# Nanobody variants against an Enterobacteriaceae Prop effector

The starting design was a 122-residue nanobody (VHH), modelled against a largely helical surface of the Prop effector from Enterobacteriaceae. The target sequence may represent one domain of that protein.

Target sequence: MTKRQRKNRKRINRLVELWPELFNREKPQPLKVEIPDDLIQDIAIRELAFGAGALRAAVASYVQSPRYYRALMAGGARYDLKGQPCGEVTPQEQKEAETRLMVLNDRQKARKPR

Starting design: EVQLVESGGGLVQPGGSLRLSCAASGFTFSDYTMSWVRQAPGKGLEWIGRISPGGSTKYNPSLESLVTISRDNSKNTLYLQMNSLRAEDTATYYCARNESIGGVFLPFFDYWGQGTTVTVSS

The two are predicted to dock like this:
Amino acid sequence: MTKRQRKNRKRINRLVELWPELFNREKPQPLKVEIPDDLIQDIAIRELAFGAGALRAAVASYVQSPRYYRALMAGGARYDLKGQPCGEVTPQEQKEAETRLMVLNDRQKARKPR
Amino acid sequence: EVQLVESGGGLVQPGGSLRLSCAASGFTFSDYTMSWVRQAPGKGLEWIGRISPGGSTKYNPSLESLVTISRDNSKNTLYLQMNSLRAEDTATYYCARNESIGGVFLPFFDYWGQGTTVTVSS
């Protein structure tokens, strides 16, 4: 496991630890569109040591993962901090997730010309 | 080639009003949450507020009574109306596009305008 992979795993584990009703590393579900606002508010209310840069990095690691893209492609509800449904993934959002997953897979296969 | 170009800044007297505009191009403007952010001289960035694709707004609580954000999706234009301006509102004002993945907007911005300067002085 690379240094970057260890950092990403720690970031996601932190999210799951703090908000276990929303974040799930193995079976992520689509997040509420405005979830970052709720996370910032909850951090302040609970007086958590979780800075803005760390939050961005953690959310980015979670939503830019193949598992999260596949969850969006499946469609269905979006979920809030309490794990309650609060909207739906649109067909356009499903297509965008498919495209992002394809780009990720193509980058892993890409090679420079000799 | 996402571009955001702010305009409408300038000198205004205390108590005055000003409307800033942001012309957007190079992306589907109507699909994105957009934000206004400002930076006073020698200070850090201060988020002013945002507007969703559907027109729903949220504001920094300390500025909520002073500002109104609107958008015209047919003109690809974002607006910031500011009222009852004070000397402490002197800043460079930036239009920013919220980073979005799968319909989740992040509290981060992937593209910024050049900024427009507002000076509140008698």
């Amino acid at each position: 496991m690379t240094k970057r992979q260890r950092k990403n795993r720690k970031r996601i584990n932190r999210l799951v630890e703090l908000w276990p009703e929303l974040f799930n590393r193995e079976k992520p579900q689509p997040l509420k569109v405005e979830i970052p606002d709720d996370l910032i508010q909850d951090i302040a209310i609970r007086e958590l040591a979780f800075g803005a840069g760390a939050l961005r990095a953690a959310v980015a690691s979670y939503v830019q993962s193949p598992r999260y893209y596949r969850a969006l492609m499946a469609g269905g509800a979006r979920y809030d901090l309490k794990g309650q449904p609060c909207g739906e993934v649109t067909p356009q959002e499903q297509k965008e997730a498919e495209t992002r997953l394809m780009v990720l897979n193509d980058r892993q296969k890409a090679r420079k010309p000799r | 080639e996402v571009q955001l170009v702010e305009s409408g800044g300038g000198l205004v007297q205390p108590g005055g009003s000003l409307r800033l505009s942001c012309a957007a191009s190079g992306f589907t403007f109507s699909d994105y949450t957009m934000s206004w952010v400002r930076q006073a001289p020698g200070k850090g960035l201060e988020w002013i507020g945002r507007i969703s694709p559907g027109g729903s707004t949220k504001y920094n609580p300390s500025l909520e009574s002073l500002v109104t954000i609107s958008r015209d999706n047919s003109k690809n234009t974002l607006y910031l109306q500011m009222n009852s301006l004070r000397a402490e509102d002197t800043a460079t004002y930036y239009c920013a596009r919220n980073e979005s993945i799968g319909g989740v907007f992040l509290p981060f911005f992937d593209y910024w305008g050049q900024g427009t300067t507002v000076t509140v002085s008698s």

Numbering runs sequentially along each chain and follows no antibody scheme. The binder's CDR2 residues R50 and K58 formed salt bridges with target D37, and its CDR3 residue E99 paired with target R56. Further along CDR3, I101 and the stretch from V104 to F108 made nonpolar contacts, and the backbone of F105 hydrogen-bonded to that of target V33. All structures and binding effects here were computed and await testing at the bench.

1. The first edit was L106F, at a CDR3 leucine that rested against target V59. It was predicted to stabilize the complex greatly, and the variant became the incumbent, the design on which further edits were made. The phenylalanine kept V59 and also reached target P36 and R56, while binder I101 lost contact with target V63 and binder P107 with target P36. The larger ring probably filled the space between these helical residues more completely.

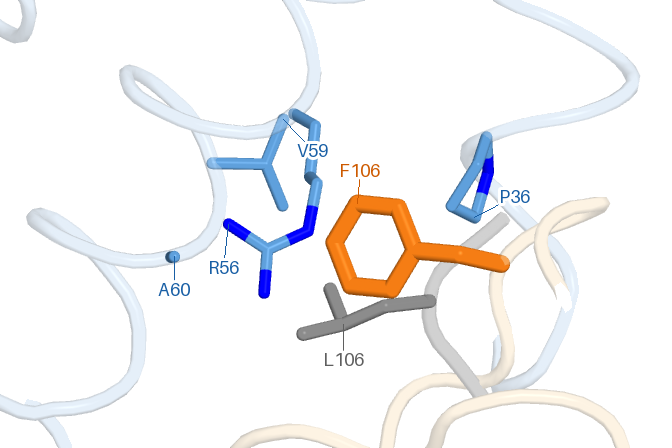
Close-up of L106F, with the old side chain in gray, the new one in orange, and target P36, R56, V59 and A60 in blue. Each close-up shows one of several predicted models, with close polar atoms joined by dashes; the description keeps to bonds found in a majority of the models.

2. G102S added a side chain to a CDR3 glycine that only grazed target V63, Y68, L72 and R100. Predicted stability was essentially unchanged, and the incumbent stayed. The serine hydrogen-bonded to the backbone of target V63 and lay against V63 and Y68, and binder I101 regained its V63 contact. These added contacts did not translate into a gain.

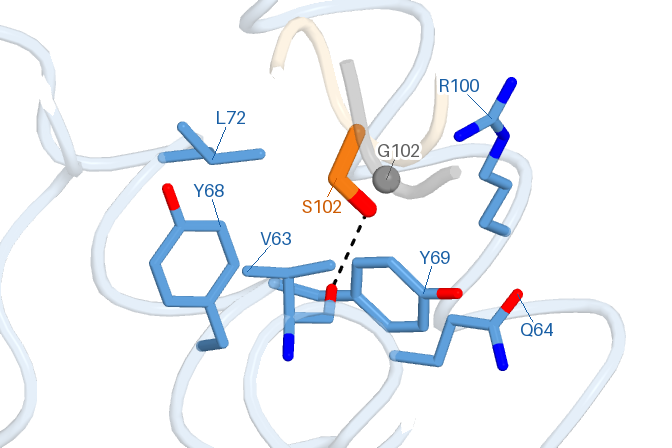
G102S beside target V63, Y68, L72 and R100.

3. R50A shortened the CDR2 arginine that formed a salt bridge with target D37. The edit was predicted to destabilize the complex and was dropped. Alanine made no lasting contact with the target, which suggested that binder K58 alone did not make up for the lost charge pair.

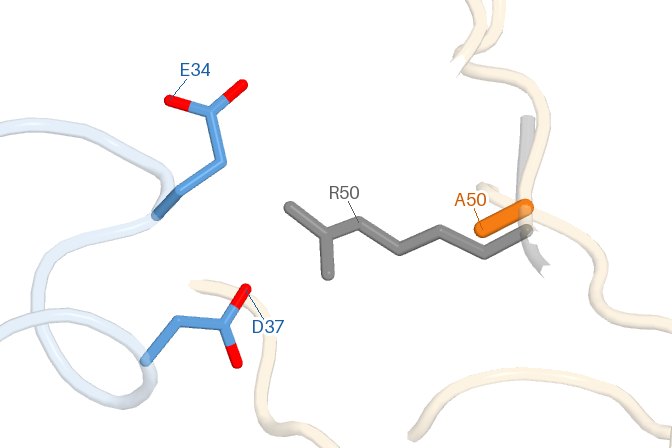
R50A with target E34 and D37.

4. In E99W, tryptophan replaced the CDR3 glutamate paired with target R56. A large destabilization was predicted, so the glutamate stayed. The variant could not be placed reliably on the target, leaving no contacts to interpret. Losing the salt bridge and having to fit a bulky ring may both have contributed.

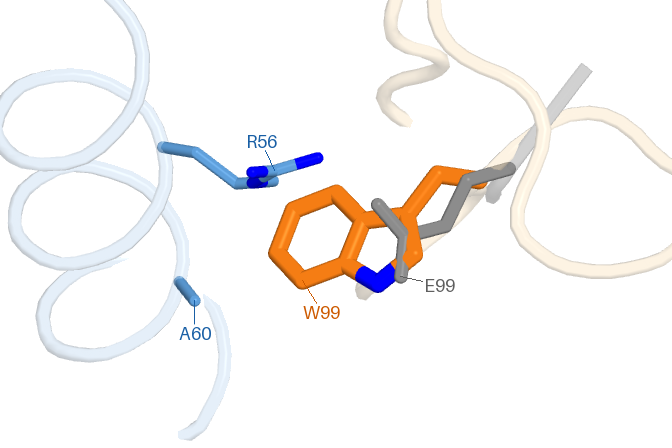
E99W near target R56 and A60.

5. R50N put a neutral amide in place of the arginine that bridged to target D37. The complex was predicted to be destabilized, and the incumbent was retained. Asparagine found no steady partner on the target. Polarity alone was apparently no substitute for the length and positive charge of arginine.

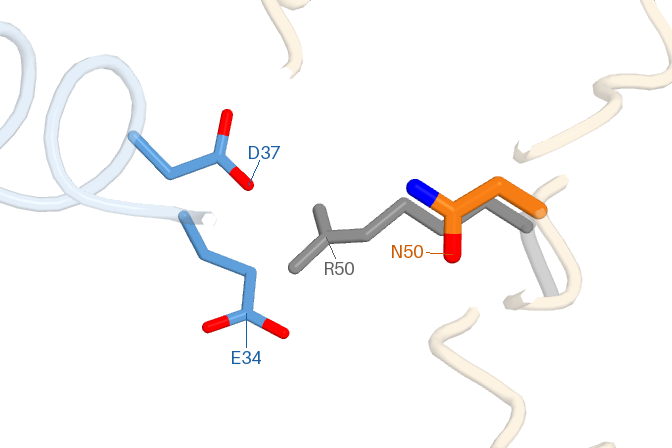
R50N alongside target E34 and D37.

6. D31L changed a CDR1 aspartate that lightly brushed target Q92. The edit was predicted neither to stabilize nor to destabilize the complex appreciably, and it was not kept. The leucine settled against target Q92 and E96, while binder I101 gained a contact with target R56 and binder F108 lost one with target A52. A hydrophobic side chain probably had little to gain from such polar neighbours.

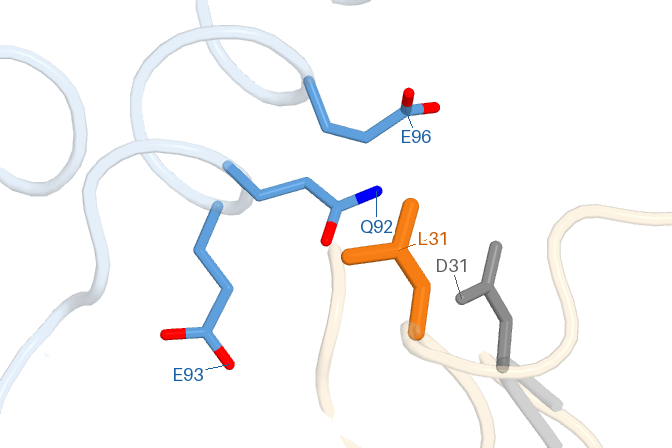
Binder edit D31L with target Q92, E93 and E96.

7. F106V exchanged the ring touching target P36, R56 and V59 for a small branched side chain. This was predicted to destabilize the complex severely, and phenylalanine remained. No dependable binding arrangement emerged. Taken with the leucine result, this suggested that the position needed a large side chain to span its patch of the target.

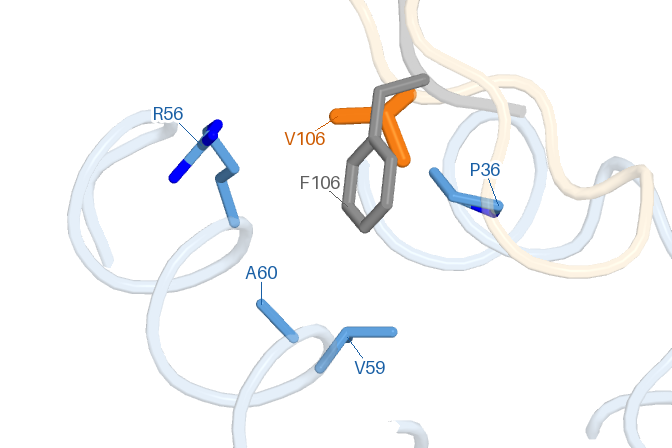
F106V laid onto the earlier design's pose, with target P36, R56, V59 and A60.

8. F105L altered the CDR3 residue that leaned on target V33 and shared a backbone hydrogen bond with it. The variant was predicted to stabilize the complex and became the incumbent, now carrying L106F+F105L. Leucine preserved the hydrogen bond, although the packing against V33 dropped out of this model. The contacts did not explain the improvement.

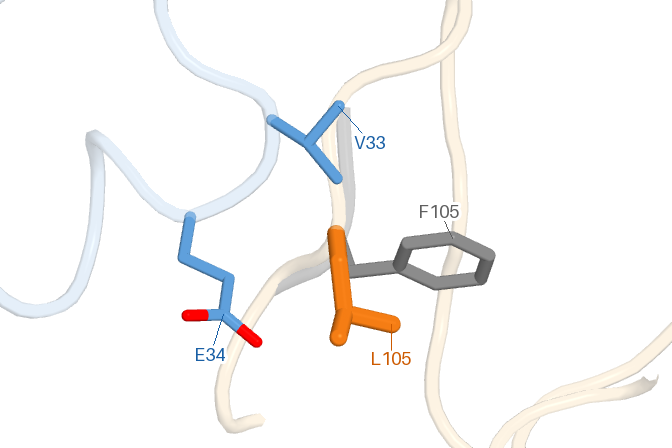
F105L next to target V33 and E34.

9. R50I placed a hydrophobic residue at the arginine, which in this incumbent formed salt bridges with target E34 and D37. Destabilization was predicted, and the edit was set aside. Isoleucine held no persistent target contact, and binder F108 came away from target A52. A nonpolar side chain presumably had nothing to offer the acidic patch.

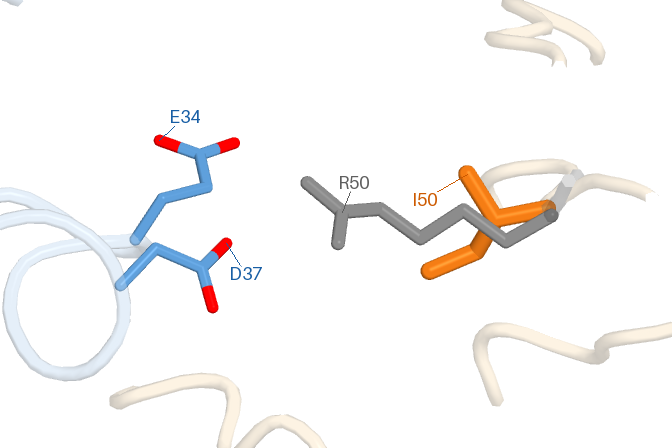
R50I with target E34 and D37.

10. I101N swapped the CDR3 isoleucine lying against target A60 and Q64 for a polar residue of similar size. It was predicted to destabilize the complex strongly and was discarded. Asparagine stayed against Q64 and hydrogen-bonded to it, but no longer touched A60. The new bond seemed a poor trade for nonpolar packing on the helix.

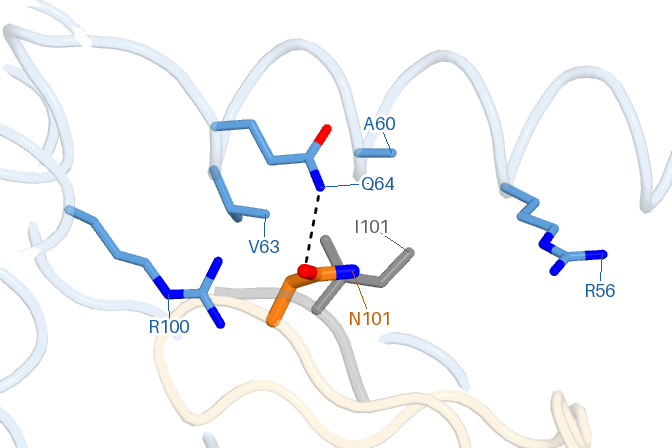
I101N among target R56, A60, V63 and Q64.

11. R50A was tried on the current incumbent, where the arginine engaged target E34 and D37. The prediction was again a destabilized complex, so arginine was kept. Alanine had no stable contact with the target, consistent with the charge pairing mattering in either background.

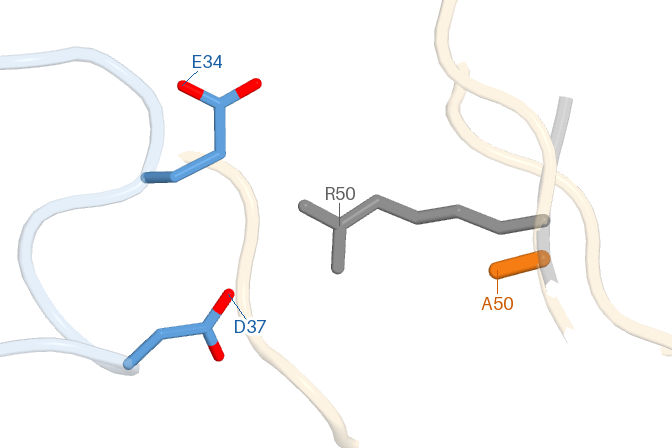
R50A shown beside target E34 and D37.

12. G102S was made in the L106F+F105L background, where the glycine made only glancing contact with target V63, Y68 and L72. Here it was predicted to stabilize the complex, and this variant became the incumbent. Serine hydrogen-bonded to the backbone of target V63 and nestled against V63 and Y68, while its own backbone bonded to target R78. Binder F106 also reached target A60. The R78 and A60 contacts had not appeared in variant 2, which differed only at position 105, so the benefit may have depended on how the loop sat with leucine there.

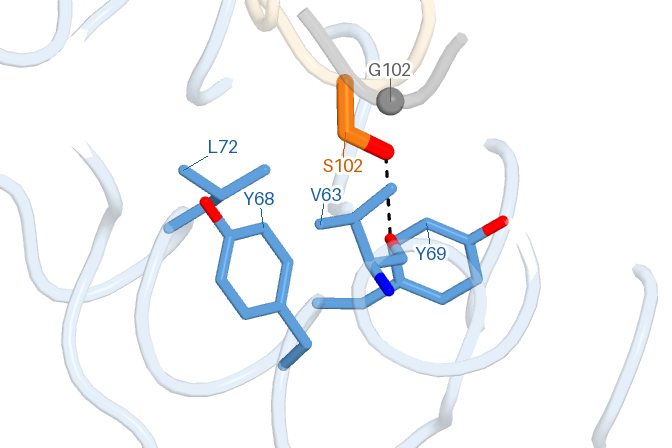
G102S with target V63, Y68, Y69 and L72.

13. V104F enlarged the CDR3 valine that sat against target L31 and P36. The complex was predicted to be greatly destabilized, and the incumbent stood. Modelling gave no trustworthy placement for the variant. The ring may have been too big for the space that valine occupied.

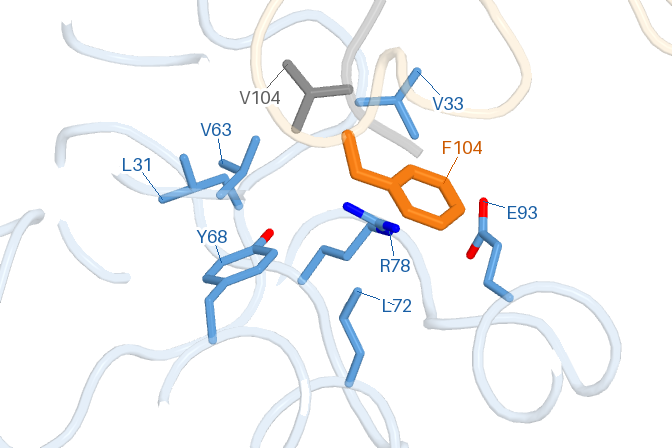
V104F laid onto the earlier design's pose, with target L31, V33, V63, Y68 and R78.

14. E99K reversed the charge of the glutamate that paired with target R56. The edit was predicted to destabilize the complex and was not carried forward. Lysine made no sustained target contact, and binder F108 lost target A52. Loss of the salt bridge was the likely cause. The penalty was smaller than with tryptophan, perhaps because a flexible lysine could turn away.

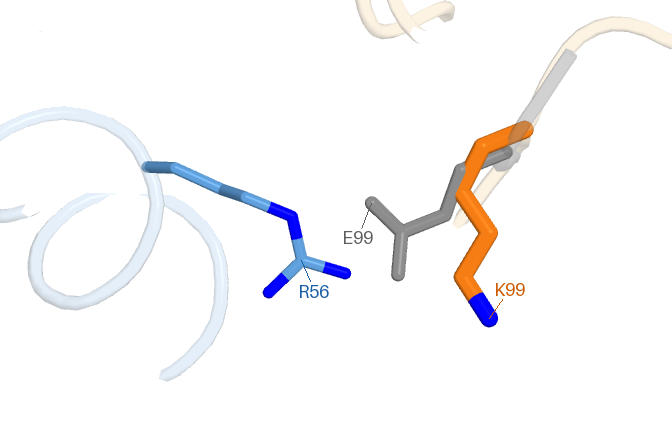
E99K beside target R56.

15. I101W introduced a large aromatic residue where isoleucine now touched target A60, V63 and Q64. A steep loss of stability was predicted, and isoleucine stayed. Tryptophan retained only the Q64 contact. Together with I101N, this implied that the site called for both nonpolar character and a compact shape.

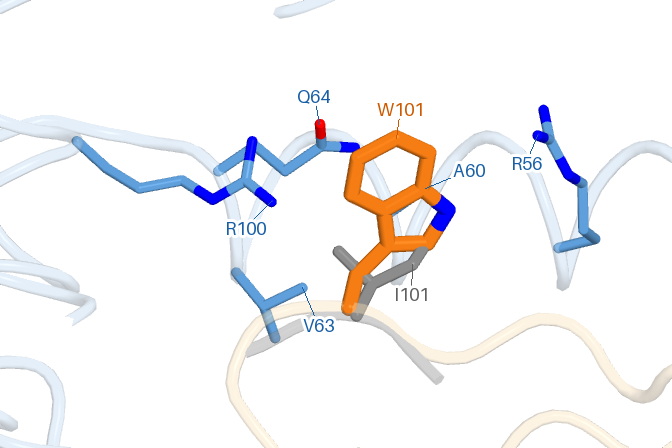
I101W near target R56, A60, V63 and Q64.

16. V104Y substituted tyrosine for the valine in contact with target L31 and P36. It was predicted to destabilize the complex sharply and was rejected. As with phenylalanine, the binder's position on the target was uncertain. The matching results pointed to ring bulk as the probable problem, with or without a hydroxyl.

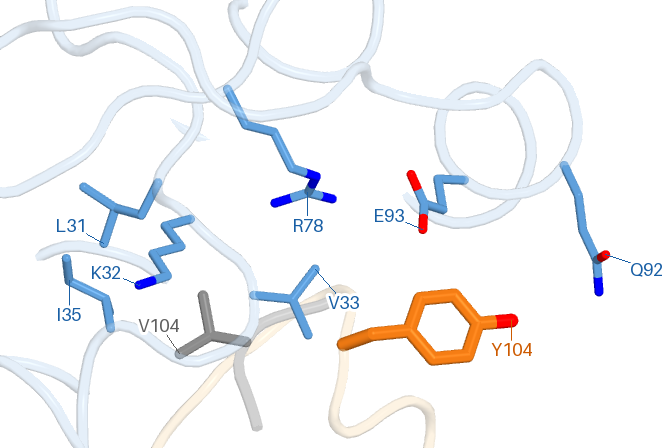
V104Y with target L31, V33, I35, R78 and E93.

17. G103Y placed tyrosine at a CDR3 glycine that skimmed target V33, R78 and E93. Heavy destabilization was predicted, so the glycine remained. The variant had no well-defined bound arrangement. Despite its faint contacts, glycine may have allowed a close approach or a backbone turn that tyrosine could not.

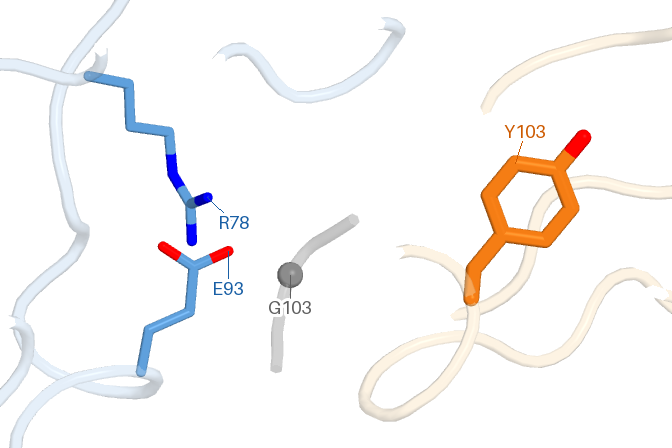
G103Y laid onto the earlier design's pose, with target R78 and E93.

18. L105K put a charge on the position where leucine, in this incumbent, both touched target V33 and hydrogen-bonded to its backbone. The edit was predicted to destabilize the complex, and leucine was retained. Lysine preserved the V33 interactions, but binder K58 lost its salt bridge with target D37 and binder F106 lost target A60. The cost therefore seemed to arise from shifts elsewhere in the interface.

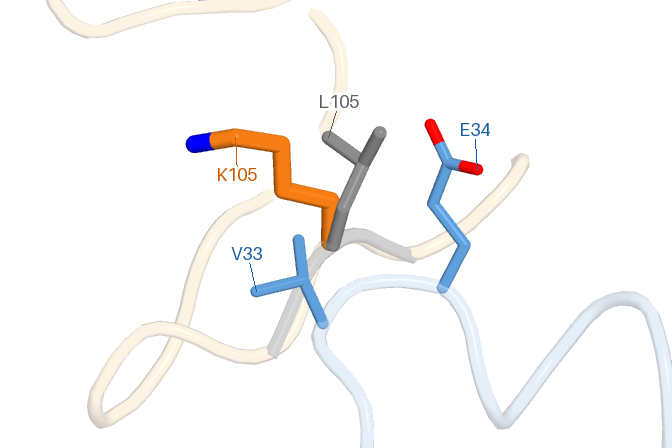
L105K next to target V33 and E34.

The best design overall was variant 12, L106F+F105L+G102S. Its interface was modelled with confidence, and its complex was predicted to be far more stable than that of the starting design.

Final design: EVQLVESGGGLVQPGGSLRLSCAASGFTFSDYTMSWVRQAPGKGLEWIGRISPGGSTKYNPSLESLVTISRDNSKNTLYLQMNSLRAEDTATYYCARNESISGVLFPFFDYWGQGTTVTVSS

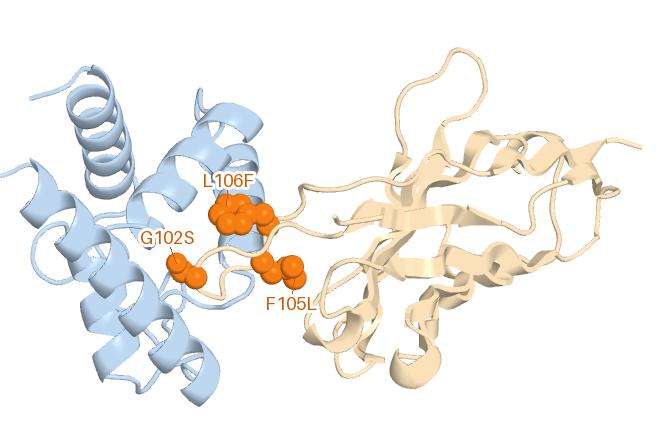
The whole final complex, with the target in pale blue, the binder in pale orange and the side chains that differ from the start as orange spheres.

For this target, the predictions favored a closely fitted, mostly nonpolar CDR3 supported by complementary charges. Binder position 106 did best with phenylalanine, spanning target P36, R56, V59 and A60. Compact aliphatic residues were preferred at binder I101, against target A60, V63 and Q64, and at binder V104, against target L31 and P36. Leucine suited position 105, whose backbone bonded to target V33, and in its presence a small hydrogen-bonding serine was favored at 102. The charge pairs called for a long positive side chain at binder 50, facing target E34 and D37, and an acidic one at 99, facing target R56. Binder K58, P107 and F108 also contacted the target but were never varied.

The predictions disfavored removing or reversing the charges at binder 50 and 99, placing aromatic rings at 99, 101, 103 or 104, shrinking 106, and introducing asparagine at 101 or lysine at 105. They also gave no automatic reward for an extra contact or hydrogen bond, favoring side chains whose size and chemistry matched the target surface they faced.